# Fitting a minibinder to a hemerythrin-like protein

A surface that mixes hydrophobic side chains with charges of both signs poses a chemical problem: a binder has to cover the nonpolar parts without stripping water from charged groups and leaving them unpaired. The site on this hemerythrin-like metal-binding protein from Chromatiaceae is such a surface, formed by helices and an adjoining loop.

Target sequence: MTRLLAWHDEWSLNIDVLDAEHRGLIEHLADICHRFGPEASPRRSGDAYALIDALSDLGEAVREHFKREEELMQTVGYEDIAEHRTEHALLMAEYTDQLRRWRAEGIDVFDEEAQDNARDWILDHILGADRDFAKAFHEIEDHLPAPDHPHDVEERSRLNAARRYP

The starting design is a helical minibinder of 84 residues: SDFAREFLEQMSYDELARLAAVLRRRVYERIDDGEDGEEFRRLYRRLLEAALEYLANGMDEESLRELNEARIELAAFAMEFLAR

The predicted pose of the binder on its target:
């Protein structure tokens, strides 16, 4: 069943900084779908450059997000970080190859098949490997004492507030 | 400052992160619920909060300094614990 391209609360890892980044990636893809989809307004000559540039920007946003995930994983000592880094590398190689094909084809419409593929590419990672990390992260966190310093608690509260984005 | 801390303060960010991870794993394998275990878990919580703050602040220089300080504290504890 095809899901609407919008954030769903069931995708939450209950790690506020990562949820905010995942939401941002979904919104980034949704913007590209809106601007370049089959239902978008008529476009001028050269729209293929604009679409490919937008898809390239999304790829870079995902690459930077993967770097931030890996920083957190390394800091908390996630045992499967090597496997997770490998998955990130394979996902980026797949996207880079798809960008090459899109550029060679000169696409100027981000059609429904391309949109579905991009959505599945993002979600398969979130709903798979990232959930495995989230489970390990919460296992660690649940066995630690509460933060000693009020500043640390206040920072957690600000991060949790970001989850209220409609 | 003690010798372990002085040594750790001279390491590059990448070297410190990798060493701290190895030392933390070794302590985890041996730690119990006594006073050492309580201190280890306190330092681990501090490290976790520093890492989350670092990401939330866009990986800025001030948050990185706090994260590295938390790494040094945990690594120094680990070096002393494991030397016993």
């Amino acid at each position: 069943m095809t899901r609407l391209l919008a954030w769903h609360d069931e995708w939450s890892l209950n790690i506020d900084v990562l949820d905010a980044e995942h939401r941002g990636l979904i919104e980034h893809l949704a913007d590209i779908c809106h601007r370049f989809g089959p239902e978008a307004s008529p476009r001028r000559s050269g729209d293929a450059y604009a679409l490919i540039d937008a898809l390239s920007d999304l790829g870079e946003a995902v690459r930077e997000h993967f770097k931030r995930e890996e920083e957190l994983m390394q800091t908390v000592g996630y045992e499967d970080i090597a496997e997770h880094r490998t998955e990130h590398a394979l996902l980026m190689a797949e996207y880079t190859d798809q960008l090459r094909r899109w550029r060679a084809e000169g696409i100027d419409v981000f059609d429904e098949e391309a949109q579905d593929n991009a959505r599945d590419w993002i979600l398969d990672h979130i709903l798979g490997a990232d959930r495995d990390f989230a489970k390990a992260f919460h296992e660690i966190e649940d066995h630690l004492p509460a933060p000693d310093h009020p500043h640390d608690v206040e920072e957690r509260s600000r991060l949790n507030a970001a989850r209220r984005y409609p | 400052s003690d010798f372990a801390r002085e040594f750790l303060e001279q390491m590059s960010y990448d070297e410190l992160a990798r060493l701290a991870a190895v030392l933390r794993r070794r302590v985890y394998e041996r730690i119990d619920d006594g006073e050492d275990g309580e201190e280890f878990r306190r330092l681990y919580r501090r490290l976790l909060e520093a890492a989350l703050e670092y990401l939330a602040n866009g990986m800025d220089e001030e948050s990185l300094r706090e994260l590295n300080e938390a790494r040094i504290e945990l690594a120094a504890f680990a070096m002393e614990f494991l030397a016993r």

All structures and effects on binding here are computed predictions, not measurements.

## 1. Position 59

The interface after M to E at position 59 is plausibly far less stable. In the starting design, this loop methionine rests against target R68, while the variant has no reliable placement. Glutamate could in principle pair with arginine, so the contacts do not explain the loss. The starting design stays.

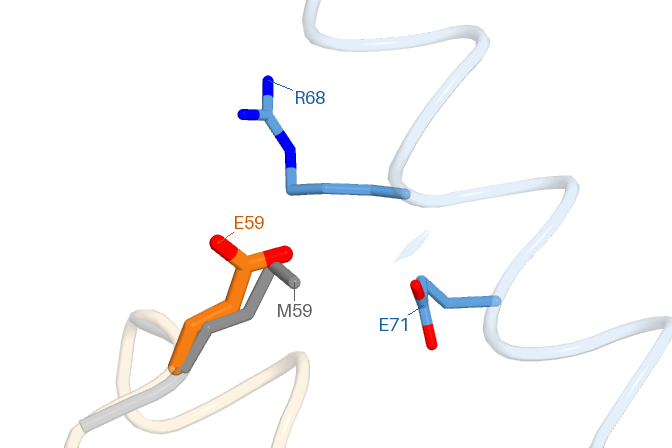
M to E at position 59, overlaid on the earlier pose near target R68 and E71, with the old side chain gray, the new one orange and target residues blue. Each close-up shows one of several predicted models, with close polar atoms joined by dashes; the description keeps to bonds found in a majority of the models.

## 2. Positions 45 and 53

Relative to the starting design, R to V at position 45 with E to Y at position 53 seems to strongly disfavor complex formation. Both sit in helix 3. Binder R45 forms a salt bridge with target E141 and lies along L144, P145 and P147, whereas binder E53 has no consistent partner. Short, uncharged valine probably cannot replace that arginine, though the variant's pose is uncertain and either edit may contribute. Neither is kept.

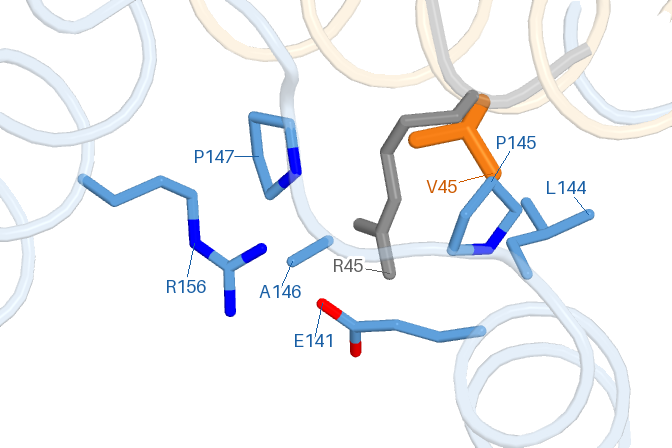
R to V at position 45, overlaid on the earlier pose near target E141, L144 and P147.

## 3. Positions 25 and 49

With R to K at position 25 and E to D at position 49, predicted engagement with the target likely intensifies. Position 25, in helix 2, makes little contact either way. Binder E49 sits near the like charge of target E141, while the shorter D49 hydrogen-bonds to target H151. Relief of repulsion is a reasonable explanation, although the edits are not separated. Both carry forward.

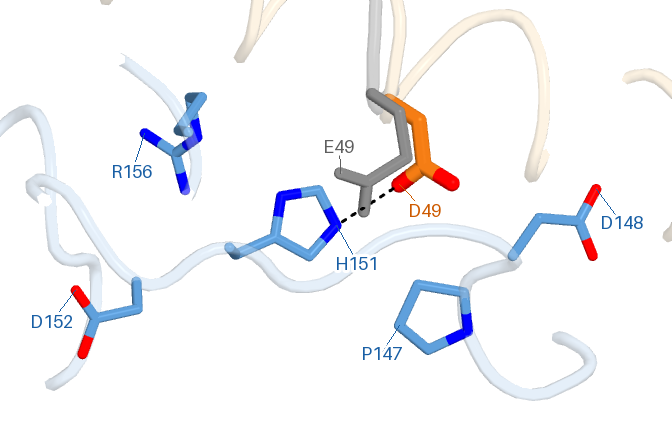
E to D at position 49, with target P147, D148 and H151.

## 4. Positions 21, 42 and 45

After A to V at position 21, R to E at position 42 and R to M at position 45, the modelled interface is plausibly less stable. Binder V21 reaches target G77, and binder E42 finds no lasting partner. Methionine keeps contact with target L144 but loses the E141 salt bridge and the P145 backbone hydrogen bond. New contacts in the shifted pose apparently do not compensate, and the edits are dropped.

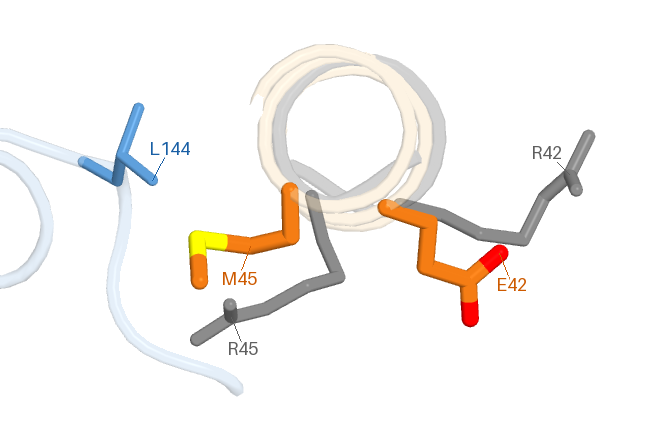
R to M at position 45 and R to E at position 42 near target L144, with the old binder overlaid on the new pose.

## 5. Positions 18 and 66

Relative to the best design so far, R to T at position 18 with E to D at position 66 seems to leave predicted complex formation unaffected. Position 18 only grazes target Q74, and position 66, in helix 4, makes no sustained contact. A salt bridge appears between binder K25 and target E79 without evident benefit. Neither edit is kept.

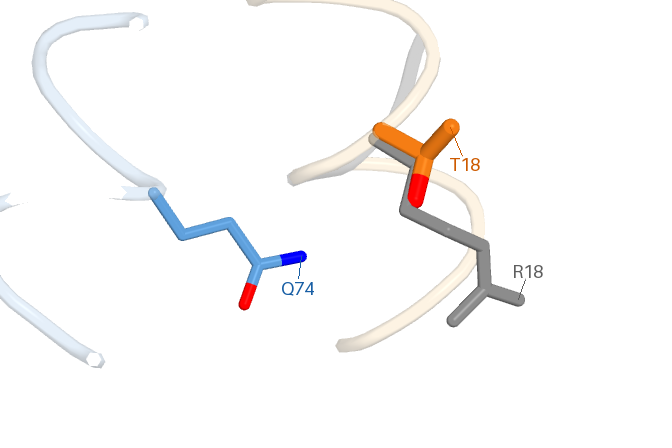
R to T at position 18 near target Q74, with the old binder overlaid on the new pose.

## 6. Positions 48 and 53

With L to N at position 48 and E to F at position 53, predicted engagement likely fades sharply. Binder L48 lies against target F137, and binder E53 by now pairs with target R156 and hydrogen-bonds to N160. The variant cannot be placed reliably. Either edit could be responsible, since one puts a polar amide against an aromatic ring and the other removes a complementary charge. Both are discarded.

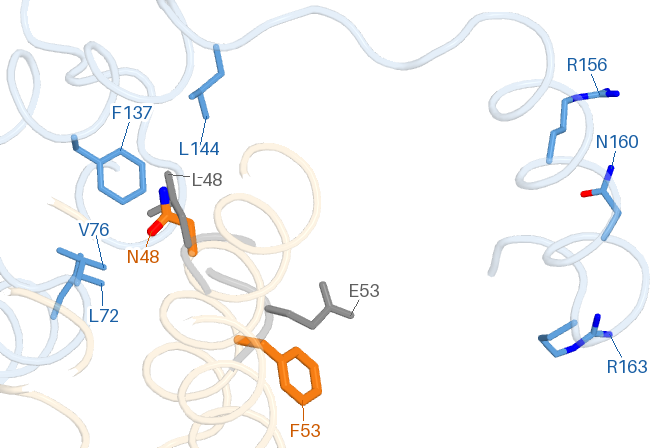
L to N at position 48 and E to F at position 53, with target F137, R156 and N160.

## 7. Position 48

The modelled interface after L to I at position 48 is plausibly more stable. Isoleucine keeps the contact with target F137 and adds V76, although binder R45 stops packing against target P145. The side chain has the same size but branches nearer the backbone, which probably fits this hydrophobic patch better. I48 carries forward.

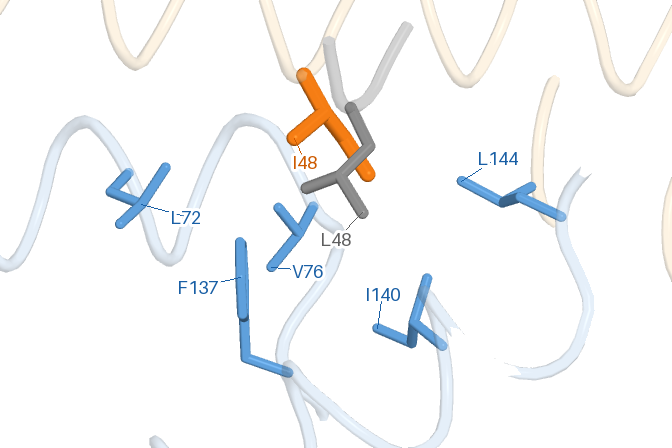
L to I at position 48, with target L72, V76 and F137.

## 8. Positions 24 and 45

Against the best design so far, R to E at position 24 with R to N at position 45 seems to strongly disfavor predicted complex formation. Binder R24 donates a hydrogen bond to the target V76 backbone, and binder R45 pairs with target E141. Glutamate cannot donate that bond and asparagine has no charge, so both losses may matter, but no dependable pose is available to check. The arginines stay.

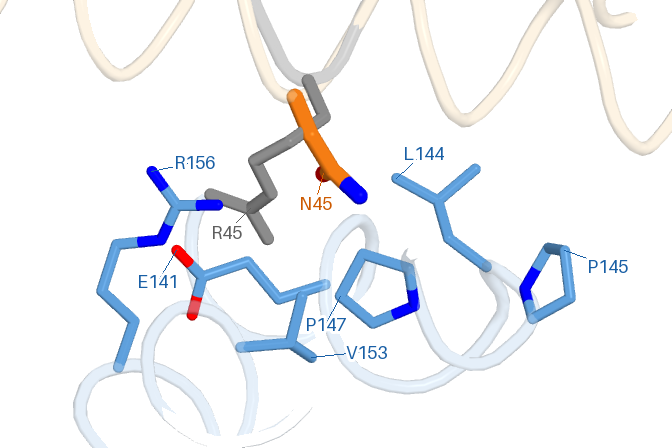
R to N at position 45, with target E141, L144 and P145.

## 9. Positions 17 and 51

With A to E at position 17 and A to H at position 51, predicted engagement likely intensifies greatly. Position 17 only brushes target Q74 before and after. In helix 3, A51 touches just target T75, whereas histidine spreads across E71, L72 and T75 and hydrogen-bonds to the threonine. The pose shifts, bringing binder A21 onto target Q74 and giving up some packing elsewhere. A polar ring filling unused space is the likelier cause, though it is not tested alone. Both edits carry forward.

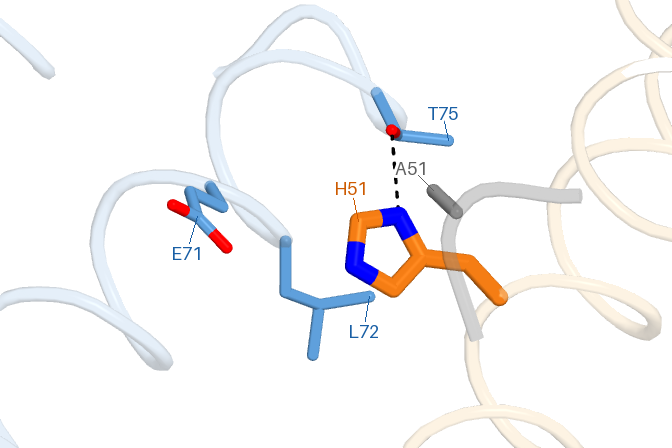
A to H at position 51, with target E71, L72 and T75.

## 10. Positions 24, 42 and 45

After R to P at position 24, R to Y at position 42 and R to M at position 45, the modelled interface is plausibly far less stable. The pose moves, and salt bridges vanish from binder position 42 to target D148 and from position 45 to target E141. Methionine still touches target E141 and L144, suggesting that packing cannot substitute for charge. Proline may also distort helix 2. None is kept.

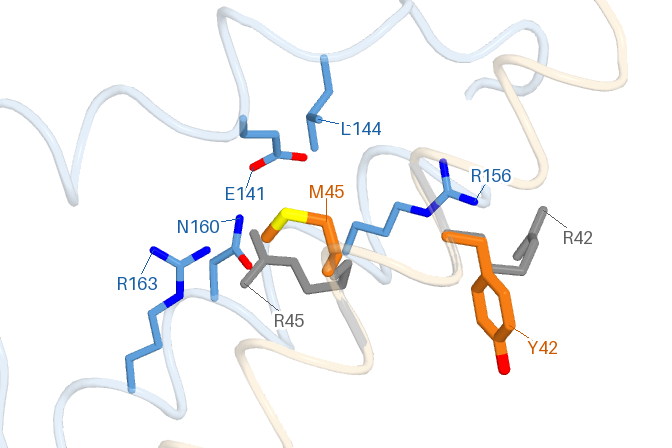
R to M at position 45 and R to Y at position 42, with target E141 and L144 and the old binder overlaid on the new pose.

## 11. Positions 24, 48 and 59

Together, R to H at position 24, I to M at position 48 and M to Y at position 59 seem to disfavor predicted complex formation. Binder H24 hardly reaches the target, but M48 adds target V76, E141 and L144, and binder Y59 hydrogen-bonds to target E21 and R68. In the shifted pose, binder L55 leaves target L72. These contacts do not clearly explain the decline, and the edits are dropped.

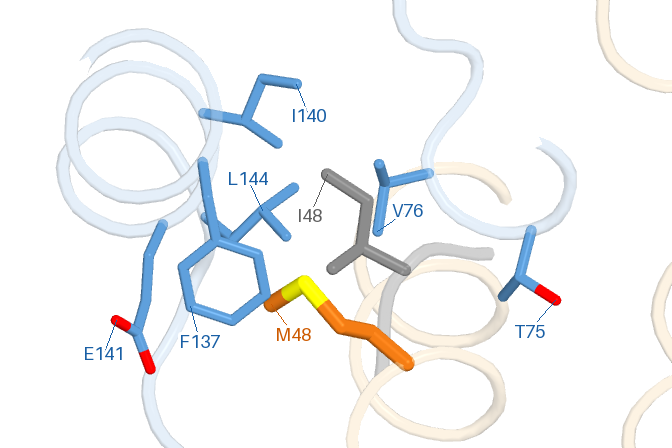
I to M at position 48, with target V76, F137, E141 and L144.

## 12. Positions 45 and 73

With R to Q at position 45 and E to V at position 73, predicted engagement likely fades sharply. The binder moves, and glutamine retains none of arginine's contacts with target E141, L144, P145 and P147. Position 73, in helix 4, has no stable partner either way, which points to the lost arginine without proving it responsible. Neither edit is kept.

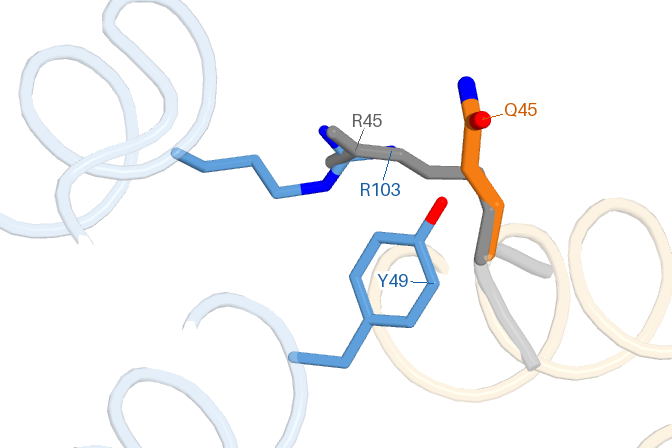
R to Q at position 45, with target Y49 and R103 and the old binder overlaid on the new pose.

## 13. Positions 44 and 52

The modelled interface after Y to A at position 44 and L to A at position 52 is plausibly less stable. The tyrosine hydrogen-bonds to the target V76 backbone and covers I140 and L144, while the leucine covers target L72. Alanines are probably too small for these roles, and the binder settles differently, also lifting its L55 off target L72. Both edits are dropped.

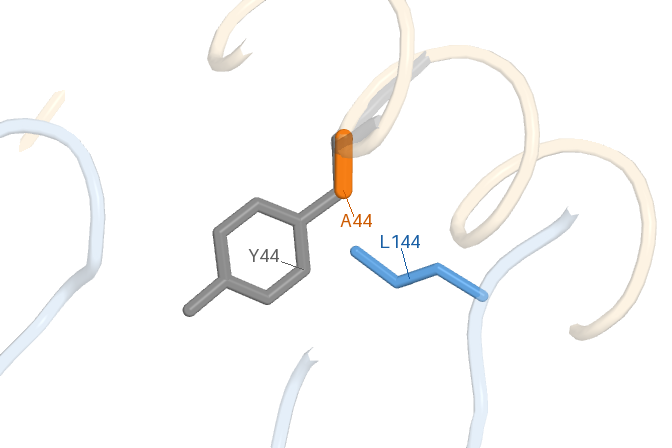
Y to A at position 44 near target L144, with the old binder overlaid on the new pose.

## 14. Positions 28, 44 and 59

Relative to the best design so far, Y to W at position 28, Y to K at position 44 and M to E at position 59 seem to favor predicted complex formation. Binder W28 makes no persistent contact. K44 gives up target I140 but preserves the V76 backbone bond and L144 packing, as suits a long chain with a donor at its tip. Binder E59 forms salt bridges with target R68 and R164, despite nearby E71.

The pose shifts, adding hydrogen bonds from binder E17 and R24 to target Q74 and pairing binder E53 with target R156. The same edit at position 59 fares badly in step 1, so its value may depend on the surrounding residues and pose. All three edits carry forward and share the credit.

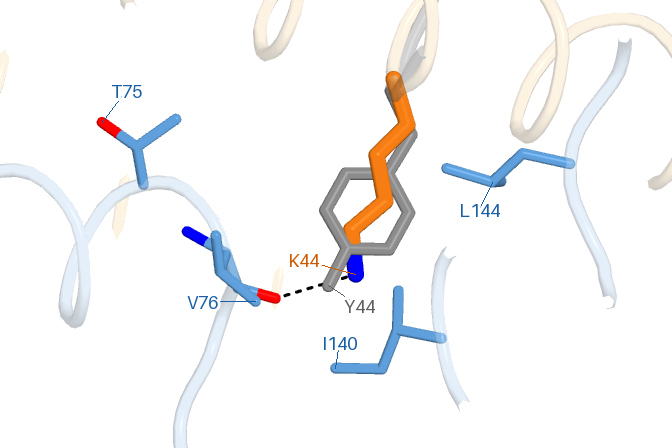
Y to K at position 44 near target V76, I140 and L144, with the old binder overlaid on the new pose.

## 15. Position 59

With E to Q at position 59, predicted engagement likely remains steady. Glutamine still lies against target R68, losing both the salt bridges and the repulsion from target E71. Those changes may cancel, or the bridges may contribute little. E59 stays.

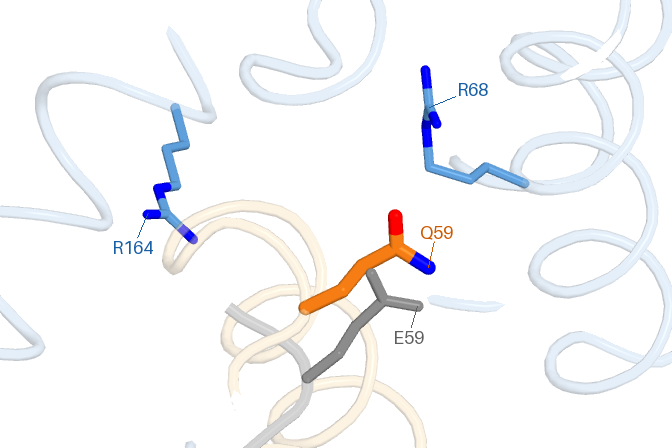
E to Q at position 59, with target R68 and R164.

## 16. Positions 49 and 55

After D to S at position 49 and L to F at position 55, the modelled interface is plausibly as stable as before. Serine gives up most of aspartate's contact with target P147, D148 and H149, while phenylalanine covers target V17 and R68 as leucine does. Binder R45 regains its hydrogen bond to the target P145 backbone, perhaps offsetting the losses. Neither edit is adopted.

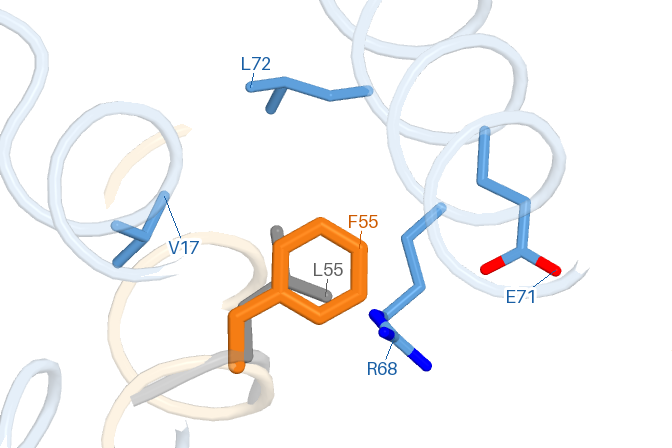
L to F at position 55, with target V17, R68, E71 and L72.

## 17. Positions 48, 53 and 56

Together, I to M at position 48, E to L at position 53 and A to G at position 56 seem to disfavor predicted complex formation. Methionine again reaches further, but leucine loses the salt bridge to target R156, and glycine may loosen helix 3. As the pose shifts, some contacts form while binder E17, K44 and N57 lose hydrogen bonds. The cause cannot be assigned to one edit, and none is kept.

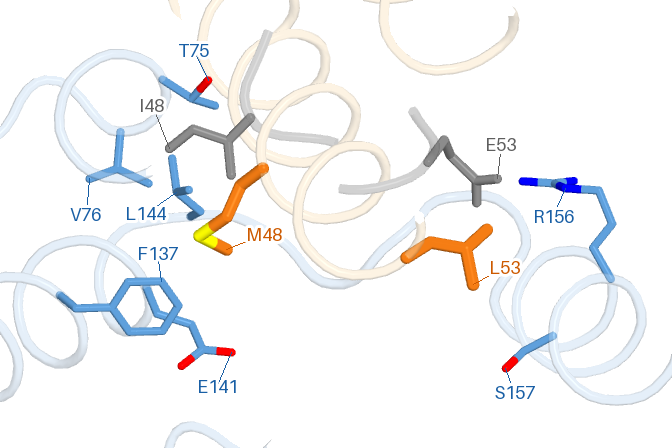
I to M at position 48 and E to L at position 53, with target V76, F137 and R156.

## What the predictions favor

The best design overall comes from step 14, and its confidently predicted interface is far better than that of the starting design.

Final sequence: SDFAREFLEQMSYDELERLAAVLRKRVWERIDDGEDGEEFRRLKRRLIDAHLEYLANGEDEESLRELNEARIELAAFAMEFLAR

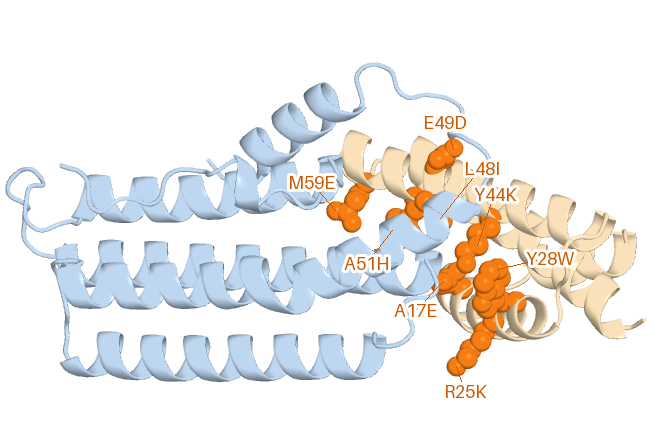
The final complex, with the target pale blue, the binder pale orange and side chains that differ from the start as orange spheres.

The predictions favor an interface carried by binder helix 3, with a nonpolar center. Position 48 suits a branched hydrophobic side chain against target V76 and F137, and isoleucine there is the only gain traced to a single edit. Binder L47, L52 and L55 extend this packing. Position 51 appears to suit histidine, which both packs and hydrogen-bonds at target T75.

Around that center, they favor complementary polar groups: arginine at position 45 for target E141, a long hydrogen-bond donor at 44 for the target V76 backbone, and glutamate at 53 for target R156. Position 49 appears to suit a short polar residue, and in the final setting position 59 accepts glutamate or glutamine. From helix 2, binder E17, A21 and R24 gather around target Q74.

The clearest thing to avoid is replacing R45, since every variant without it fares worse, although each carries other edits too. With the same caveat, the predictions disfavor asparagine or methionine at 48, nonpolar or aromatic residues at 53, and trimming 44 and 52 to alanine. They appear to reward matched shape and charge more than added contact alone.